# Designing an antibody against a Trinickia carrier domain-containing protein

The target, a carrier domain-containing protein from Trinickia: MSEINDYQTPEEAALASIFCEILNLDRIDPDVGYLDLGGNSISLYLILEKVKERYAIDLDPQLFFKRETSSLRELAIAIARQTAVLF

The starting antibody Fv, numbered sequentially along each chain: VH: QVQLVQSGGGLVQPGGSLRVSCAASGFTFRNFITDWVRQAPGKGFEWVGRSIYYSDKETTEYAASVRGRFTISRHTSEDLLYLELNTVKTEDTAVYFCARPGEPDPDPSSSSLGLDIWGQGTMVTVSS VL: DIQMTQSPSSVSASVGDRVIITCRASQGINNNLAWYQQKPGRAPRLLIYDASNLQSGVPSRFSGRGSGTEFTLTINSLQPEDFATYYCQQYYDSPLTFGGGTKVEIK

Folding the sequences together gives this model.
């Protein structure tokens, strides 16, 4: 279970919960990239489905394979930006 | 029996266009990452691009050396990927491989992104 | 881009020898490194993923070590079928990049 005081936004907290569930982790450093957390192609699609269920968005899967965009912090920004456009 | 079967390729003049095909057998390209990699004669490998299919959309990334000239696309009703080479240069001469990273096993704790399944390669020769 | 530097570029060896191939990354890539074997006219074969994990069906005489920037592939007791070219490849960051290759040939 990730510690709540490490997260700055509701999107970060929600995404941390999804990552911990899918990757079988107790906690996540929000500045560490997806591949550093042990992510792979199978867990990618499981995570994308959870994000779609929660936010009704299709997050770009390419973000997960770039160091500058694949941290939990950066992915949460992408989610917030995409949900803001919907309204 | 999971495999990638390639076709197309051949001889093309500089500035011309050519298509290489990659067909999935024993699996679908849905929910899988596919990489294109090339090897010039007698040389090492250069990554060309990555295709990820999700939620009825194909997303693509390209190496800088081919961005704007090459396109990865999908046949809508089949498990068939295309690499379209446009405005080709002599330095594009290579064997082109499609390859799939990751383990086909559905174990989500697997962390392999090594290119496990490779097509047989398709030779593209750019010559006047 | 992450540059992968492989050494040696070639090695002459006999059946039964131990062969060690080194791969160096220009920046830290944690364990996100694969090793491939390629024979002439063939597609590469994945040997090692995540720096040290042996791919299914690969003989145990192959092993990988390293993390961060320095990685090795070791072939313990070289066999006739091991004469090939070996490549490392990082998948830590886009673009994916490969080492220049190491040709292992008969002494």
């Amino acid at each position: 279970m990730s510690e709540i005081n490490d997260y700055q936004t509701p999107e970060e907290a929600a995404l941390a919960s999804i990552f911990c569930e899918i990757l079988n982790l107790d906690r996540i450093d929000p500045d560490v990239g997806y591949l550093d957390l042990g992510g792979n192609s199978i867990s990618l699609y499981l995570i994308l489905e959870k994000v779609k269920e929660r936010y009704a968005i299709d997050l770009d899967p390419q973000l997960f394979f770039k160091r500058e965009t694949s941290s939990l912090r950066e992915l949460a920004i992408a989610i917030a930006r995409q949900t803001a456009v919907l309204f | 029996q999971v495999q990638l079967v390639q076709s197309g390729g051949g001889l093309v003049q500089p500035g011309g266009s050519l298509r290489v095909s990659c067909a999935a057998s024993g699996f679908t390209f849905r929910n899988f990452i596919t990489d294109w990699v090339r090897q010039a004669p007698g040389k090492g490998f250069e990554w060309v691009g990555r295709s990820i299919y999700y939620s009825d959309k194909e997303t693509t990334e390209y190496a800088a050396s081919v961005r704007g000239r090459f396109t990865i696309s999908r046949h809508t009703s089949e498990d068939l990927l295309y690499l379209e080479l446009n405005t080709v240069k002599t330095e594009d001469t290579a064997v082109y491989f499609c390859a799939r990273p990751g383990e086909p096993d559905p174990d989500p704790s697997s962390s392999s992104l090594g290119l496990d399944i490779w097509g047989q390669g398709t030779m593209v020769t750019v010559s006047s | 881009d992450i540059q992968m530097t492989q050494s040696p570029s070639s090695v002459s060896a006999s059946v039964g020898d131990r062969v060690i191939i080194t791969c160096r990354a220009s920046q830290g890539i944690n364990n996100n490194l694969a090793w491939y074997q390629q024979k002439p006219g063939r597609a590469p074969r994945l040997l090692i993923y995540d720096a040290s994990n042996l791919q299914s069906g690969v003989p145990s005489r192959f092993s990988g070590r390293g993390s961060g920037t320095e990685f090795t592939l070791t072939i313990n007791s070289l066999q006739p079928e091991d004469f090939a070219t070996y490549y490392c490849q990082q998948y830590y960051d886009s673009p994916l990049t490969f080492g220049g290759g190491t040709k292992v040939e008969i002494k």

Every structure and every change in binding here comes from computation, not from experiment.

## Heavy D105→M / light D93→Q

Q: Heavy D105 grazes the target's I42. Light D93 rests on target R67 and hydrogen-bonds to its backbone, but sits near the like-charged E68. Before I order D105→M/D93→Q, is it predicted to hurt binding?

A: Yes, predicted binding suffers badly. The candidate finds no reliable pose, so neither mutation can be singled out.

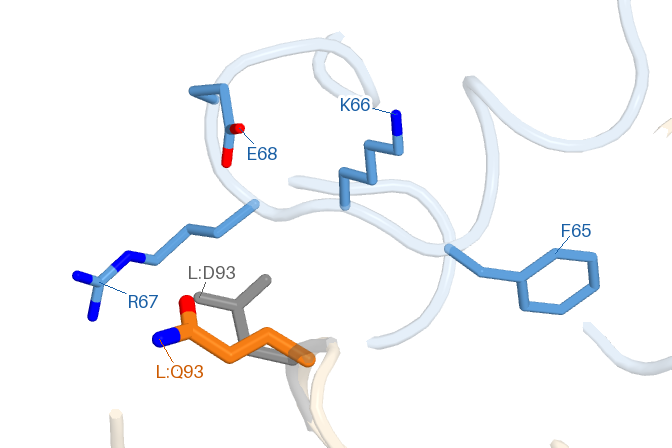
Light D93→Q overlaid on the earlier pose near target F65, K66, R67 and E68, with the old side chain gray, the new one orange and the target blue. These views use one predicted model apiece and draw its polar contacts as dashes; the discussion ignores those that don't recur across predictions.

## Heavy T59→I / D105→G

Q: Heavy T59 hydrogen-bonds to target Q62 through both backbone and side chain, while D105 skims I42. Does T59→I/D105→G weaken or strengthen predicted binding?

A: It weakens it, and the pose is uncertain. Isoleucine lacks threonine's hydroxyl and glycine may loosen CDR-H3, so either could be responsible.

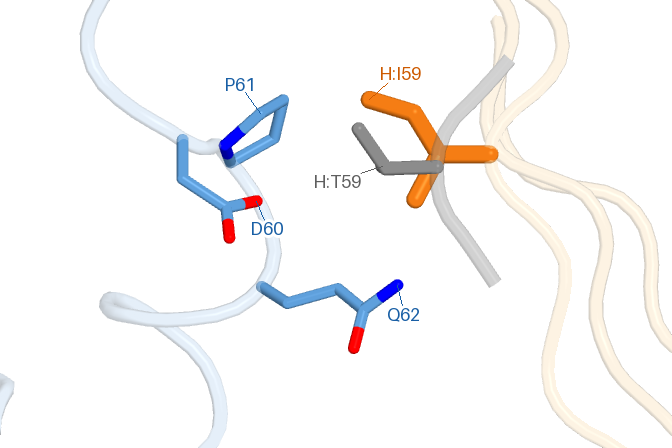
Heavy T59→I beside target D60, P61 and Q62.

## Heavy E58→Q / D105→P / D116→A

Q: Of these three heavy-chain acids, only D105 reaches the target, lightly. Is predicted binding diminished in the E58→Q/D105→P/D116→A candidate?

A: Yes, diminished, with no dependable pose. The old contacts don't explain why, though every candidate replacing D105 has fared poorly, always alongside other mutations.

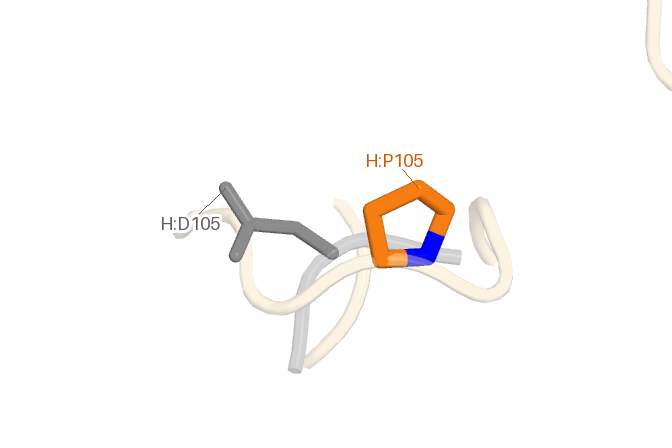
Heavy D105→P, with no target residue close enough to draw.

## Heavy I33→L / Y54→K / T59→Y

Q: Heavy I33 packs against target S41 and F65. Y54 lies on Y45, L48 and D58, hydrogen-bonding to E49 and the L48 backbone, and T59 holds Q62. With I33→L/Y54→K/T59→Y, would the modelled complex be more or less stable?

A: Much less stable, and no convincing pose emerges. Altering three contact points at once probably removes too much of the fit.

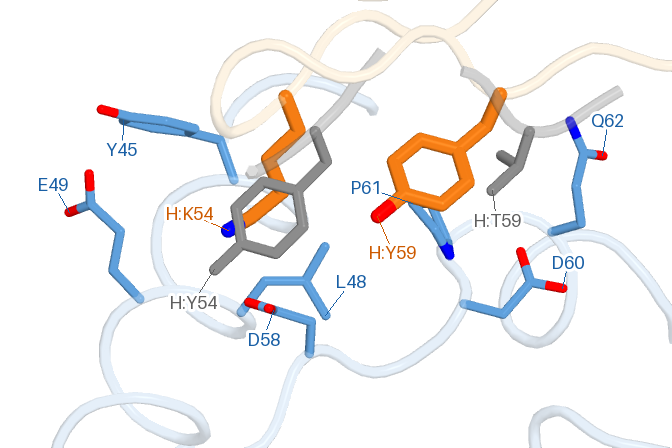
Heavy Y54→K and T59→Y near target Y45, L48, E49, D58, D60, P61 and Q62.

## Light Y92→L

Q: Light Y92 hydrogen-bonds to target D36 and leans on D36 and R67. Is predicted binding worse or better with Y92→L?

A: Better, making this the best design so far. Leucine gives up the hydrogen bond but adds packing against target L35, and the light G28 backbone now bonds to R67. Heavy N31, F32 and Y54 each lose a contact, yet a compact hydrophobic side chain seems to suit this spot more than a polar-tipped ring.

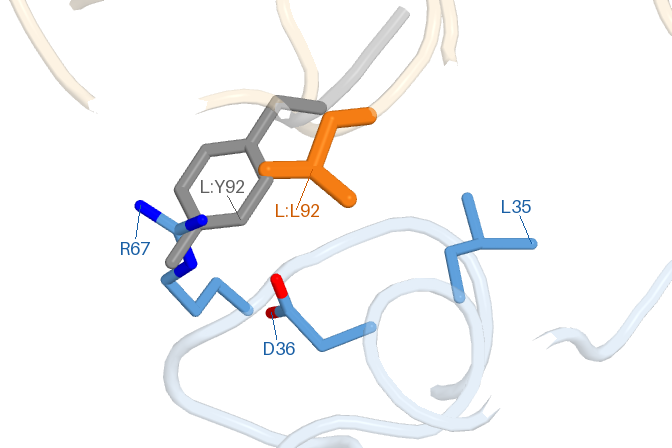
Light Y92→L among target L35, D36 and R67.

## Light N30→S

Q: Light N30 hydrogen-bonds to target D36. Does N30→S raise, lower or preserve predicted binding?

A: It roughly preserves it. Serine makes the same bond, suggesting that either small polar donor will do. A few contacts appear elsewhere without a clear benefit, and N30 stays.

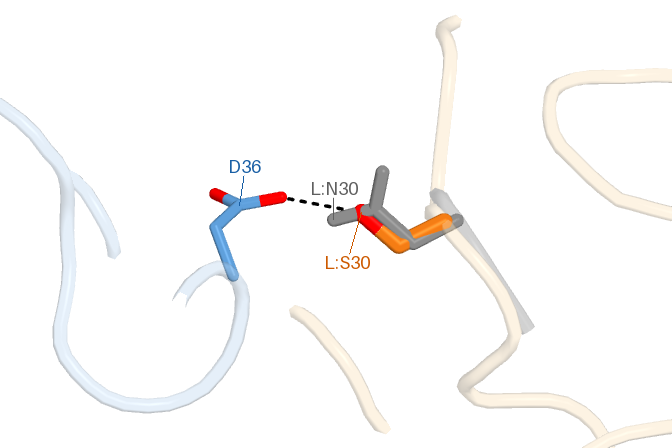
Light N30→S next to target D36.

## Heavy F32→L / I52→L

Q: Heavy F32 rests on target Y45, and I52 nestles against P61, Q62 and F65. Before F32→L/I52→L goes on the order sheet, should we expect it to hurt binding?

A: Yes, predicted binding drops sharply. L32 lets go of Y45, L52 loses Q62, and heavy R50 loses its backbone bond to Q62. Both replacements remain hydrophobic, so shape probably matters at one or both sites.

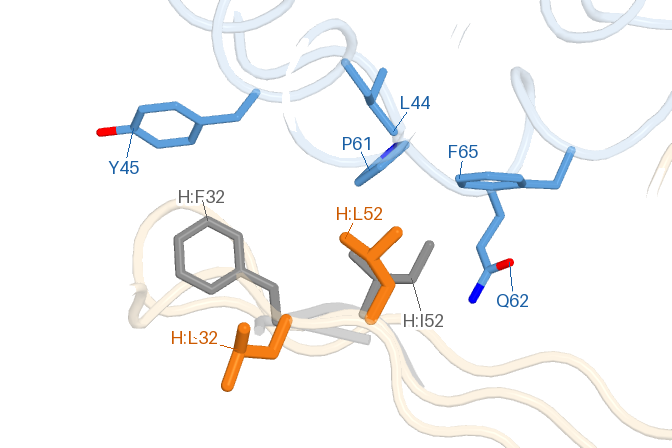
Heavy I52→L and F32→L with target L44, Y45, P61, Q62 and F65.

## Heavy S55→I / light Y91→A / S94→T

Q: Heavy S55 hydrogen-bonds to target K52 and D58. Light Y91 brushes L35, and light S94 bonds to the F65 backbone. Does S55→I/Y91→A/S94→T weaken or strengthen modelled binding?

A: It weakens it. T94 keeps its bonds and adds one to K66, and A91 still brushes L35, but I55 loses both partners. The missing hydroxyl is a plausible cause, though losing the Y91 ring may also count.

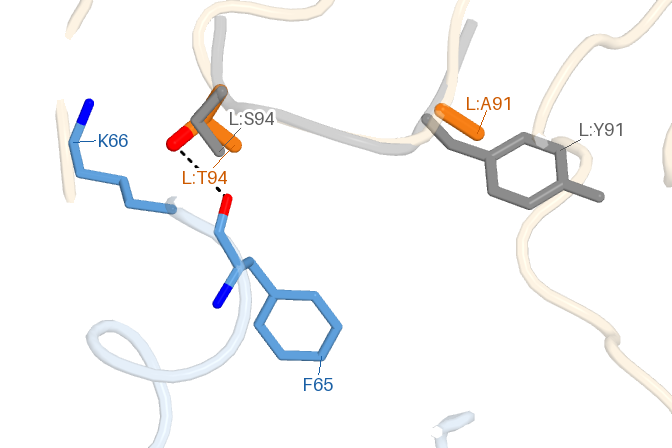
Light S94→T and Y91→A, with target F65 and K66.

## Heavy R30→S / light N32→R

Q: Heavy R30 has no lasting target contact, and light N32 only just reaches L35. Is predicted binding diminished with R30→S/N32→R?

A: No, it is enhanced, and this becomes the best design so far. Light R32 hydrogen-bonds to the backbone of target L35 and G39, while heavy N31, I33 and Y54 regain contacts. Arginine's reach and multiple donors likely suit those backbone carbonyls, although heavy S30, still out of contact, could help indirectly.

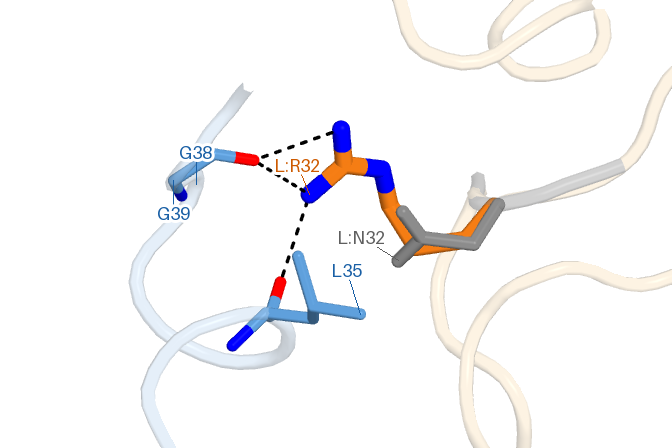
Light N32→R beside target L35, G38 and G39.

## Heavy R50→I / S55→Y

Q: Heavy R50 packs against target F65 and makes a backbone bond to Q62, while S55 bridges K52 and D58. Would R50→I/S55→Y make the modelled complex more or less stable?

A: Far less stable. I50 hardly reaches F65, Y55 shifts to E49, and heavy T59 loses its bonds to Q62. New backbone bonds to Y45 apparently cannot make up for disturbing two polar anchors.

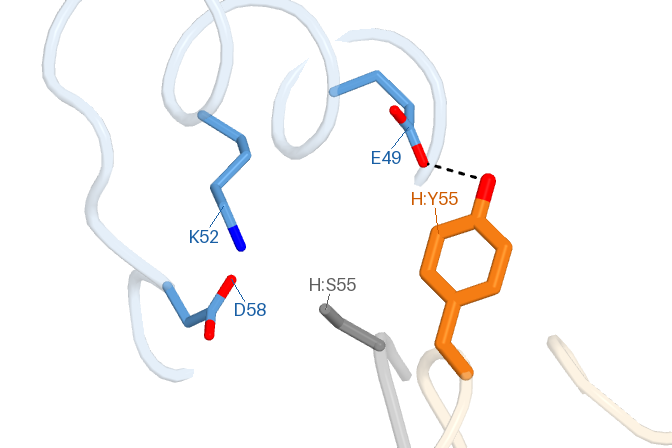
Heavy S55→Y near target E49, K52 and D58.

## Heavy I33→V / light G28→F

Q: Heavy I33 sits against target S41 and F65, and the light G28 backbone bonds to R67. Is predicted binding worse or better with I33→V/G28→F?

A: Much worse. V33 packs against Y45 instead, and F28 trades R67 for a glancing touch on target N24. Heavy R50 and S55 also lose hydrogen bonds, which suggests the whole antibody has shifted.

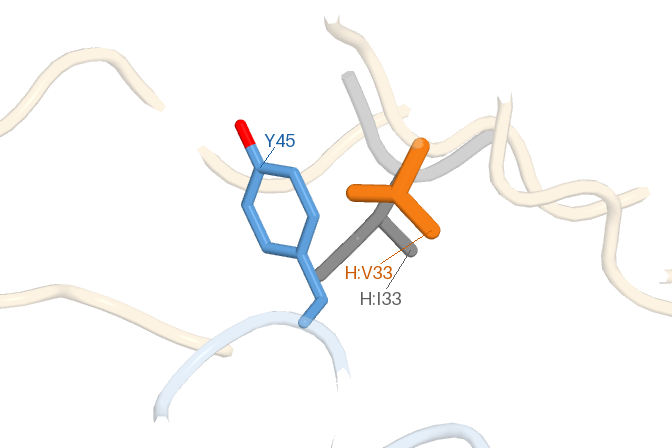
Heavy I33→V near target Y45, with the old binder overlaid on the new pose.

## Light Y91→L

Q: Light Y91 makes only fleeting contact with target L35. Does Y91→L raise, lower or preserve predicted binding?

A: It lowers it. Leucine touches L35 just as lightly, but heavy N31 loses Y45 and heavy T59 loosens its hold on Q62. The ring may support the antibody's own loops, which would also fit the earlier alanine candidate.

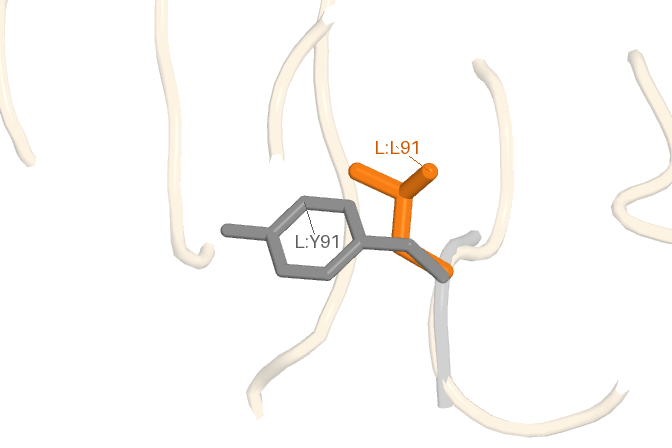
Light Y91→L, with no target residue near enough to show.

## Heavy S55→D / light R32→H

Q: Heavy S55 bonds to target K52 and D58, and light R32 to the backbone of L35 and G39. Before I order S55→D/R32→H, is it predicted to hurt binding?

A: Yes, predicted binding suffers greatly. D55 forms a salt bridge with K52 but crowds the like-charged D58. H32 keeps L35 and gains D36 but loses G39, and heavy Y54 sheds hydrogen bonds. Repulsion and shorter reach may both contribute.

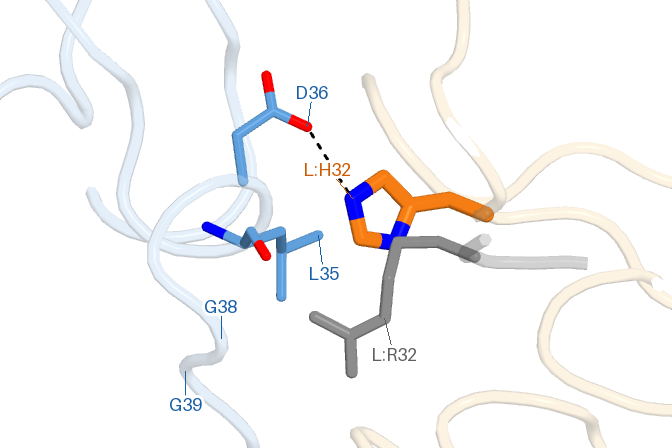
Light R32→H with target L35, D36, G38 and G39.

## Heavy I33→V

Q: Heavy I33 packs against target S41 and F65. Does I33→V alone weaken or strengthen predicted binding?

A: It weakens it. One carbon shorter, valine only skims both residues, probably leaving a gap. The larger drop with light G28→F included suggests that mutation carries its own cost.

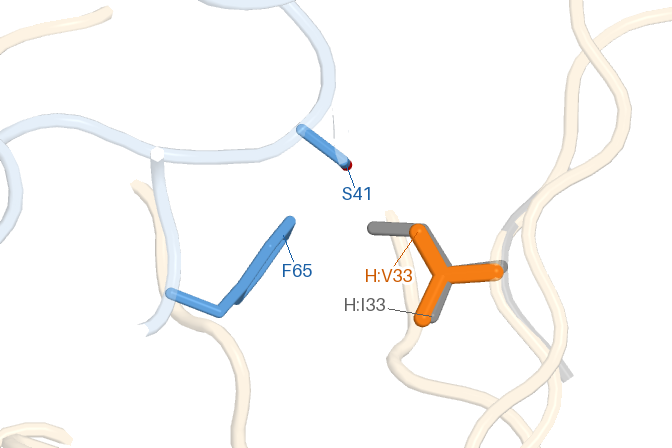
Heavy I33→V facing target S41 and F65.

## Heavy I33→K / Y54→P

Q: Heavy I33 contacts target S41 and F65, while Y54 lies along Y45, L48 and E49, hydrogen-bonding to the last two. Is predicted binding diminished with I33→K/Y54→P?

A: Yes, severely, with no trustworthy pose. Lysine would put a charge beside F65, and proline offers neither tyrosine's broad ring nor its hydroxyl. Either could be enough.

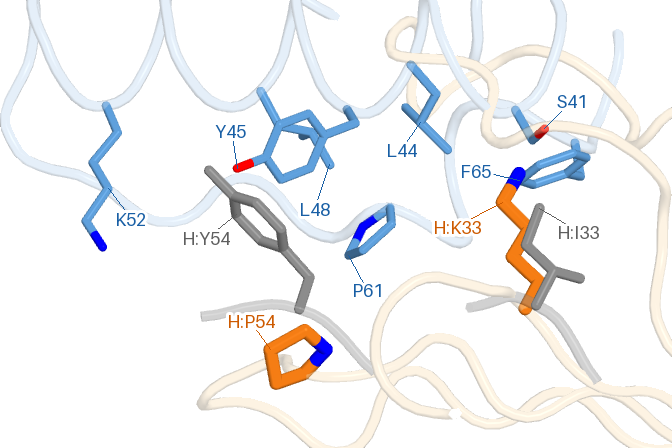
Heavy Y54→P and I33→K overlaid on the earlier pose, near target S41, L44, Y45, L48, K52, P61 and F65.

## Heavy N31→L / E58→L / G114→A

Q: Heavy N31 rests on target Y45, while E58 and G114 make no steady contact. With N31→L/E58→L/G114→A, would the modelled complex be more or less stable?

A: More stable, so all three mutations are kept. L31 packs against both L44 and Y45, and heavy F29, S30 and R50 gain contacts, though I33 loses S41 and Y54 loses its bonds to the target backbone. Covering that hydrophobic helix face is a likely benefit, but L58 and A114 could also help by shaping their loops.

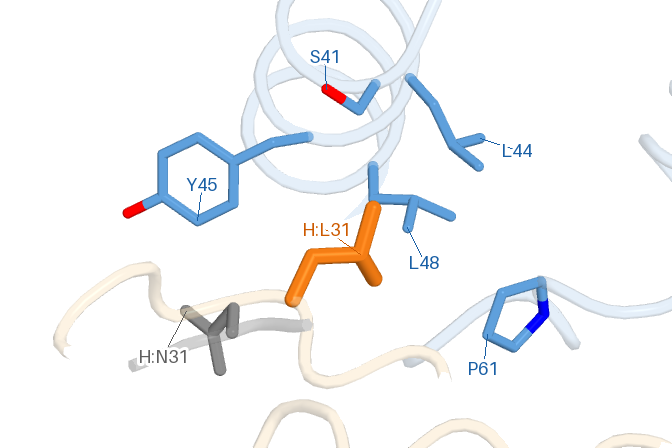
Heavy N31→L among target S41, L44, Y45, L48 and P61.

## What this target wants

The best design overall carries heavy R30→S/N31→L/E58→L/G114→A and light N32→R/Y92→L. It is predicted to bind far better than the start, with a confidently modelled interface.

Its sequence: VH: QVQLVQSGGGLVQPGGSLRVSCAASGFTFSLFITDWVRQAPGKGFEWVGRSIYYSDKLTTEYAASVRGRFTISRHTSEDLLYLELNTVKTEDTAVYFCARPGEPDPDPSSSSLALDIWGQGTMVTVSS VL: DIQMTQSPSSVSASVGDRVIITCRASQGINNRLAWYQQKPGRAPRLLIYDASNLQSGVPSRFSGRGSGTEFTLTINSLQPEDFATYYCQQYLDSPLTFGGGTKVEIK

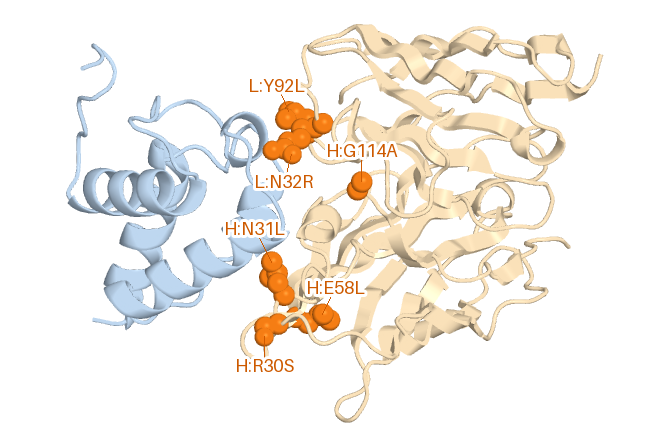
The final complex, with the target pale blue, the binder pale orange and the mutated side chains as orange spheres.

The predictions favor well-fitted hydrophobic side chains on the target's helices: heavy L31 and Y54 across L44, Y45 and L48, heavy I52 and L113 around F65, and light L92 against L35.

Around these, they favor polar partners. Heavy S55 supplies a small neutral hydroxyl between target K52 and D58, heavy R50 and T59 hold Q62, and heavy E61 pairs with K66. Light R32 supplies long-reaching donors for the backbone at L35, G38 and G39, while asparagine or serine at light 30 serves D36. Light G28, D93 and S94 bond to the target around F65 and R67.

They disfavor shortening heavy I33 or swapping light Y91 for leucine, each costly on its own. More tentatively, since these changes came only in combinations, they disfavor bulk or negative charge at heavy 55, a large residue at light 28, and replacing heavy Y54 or D105.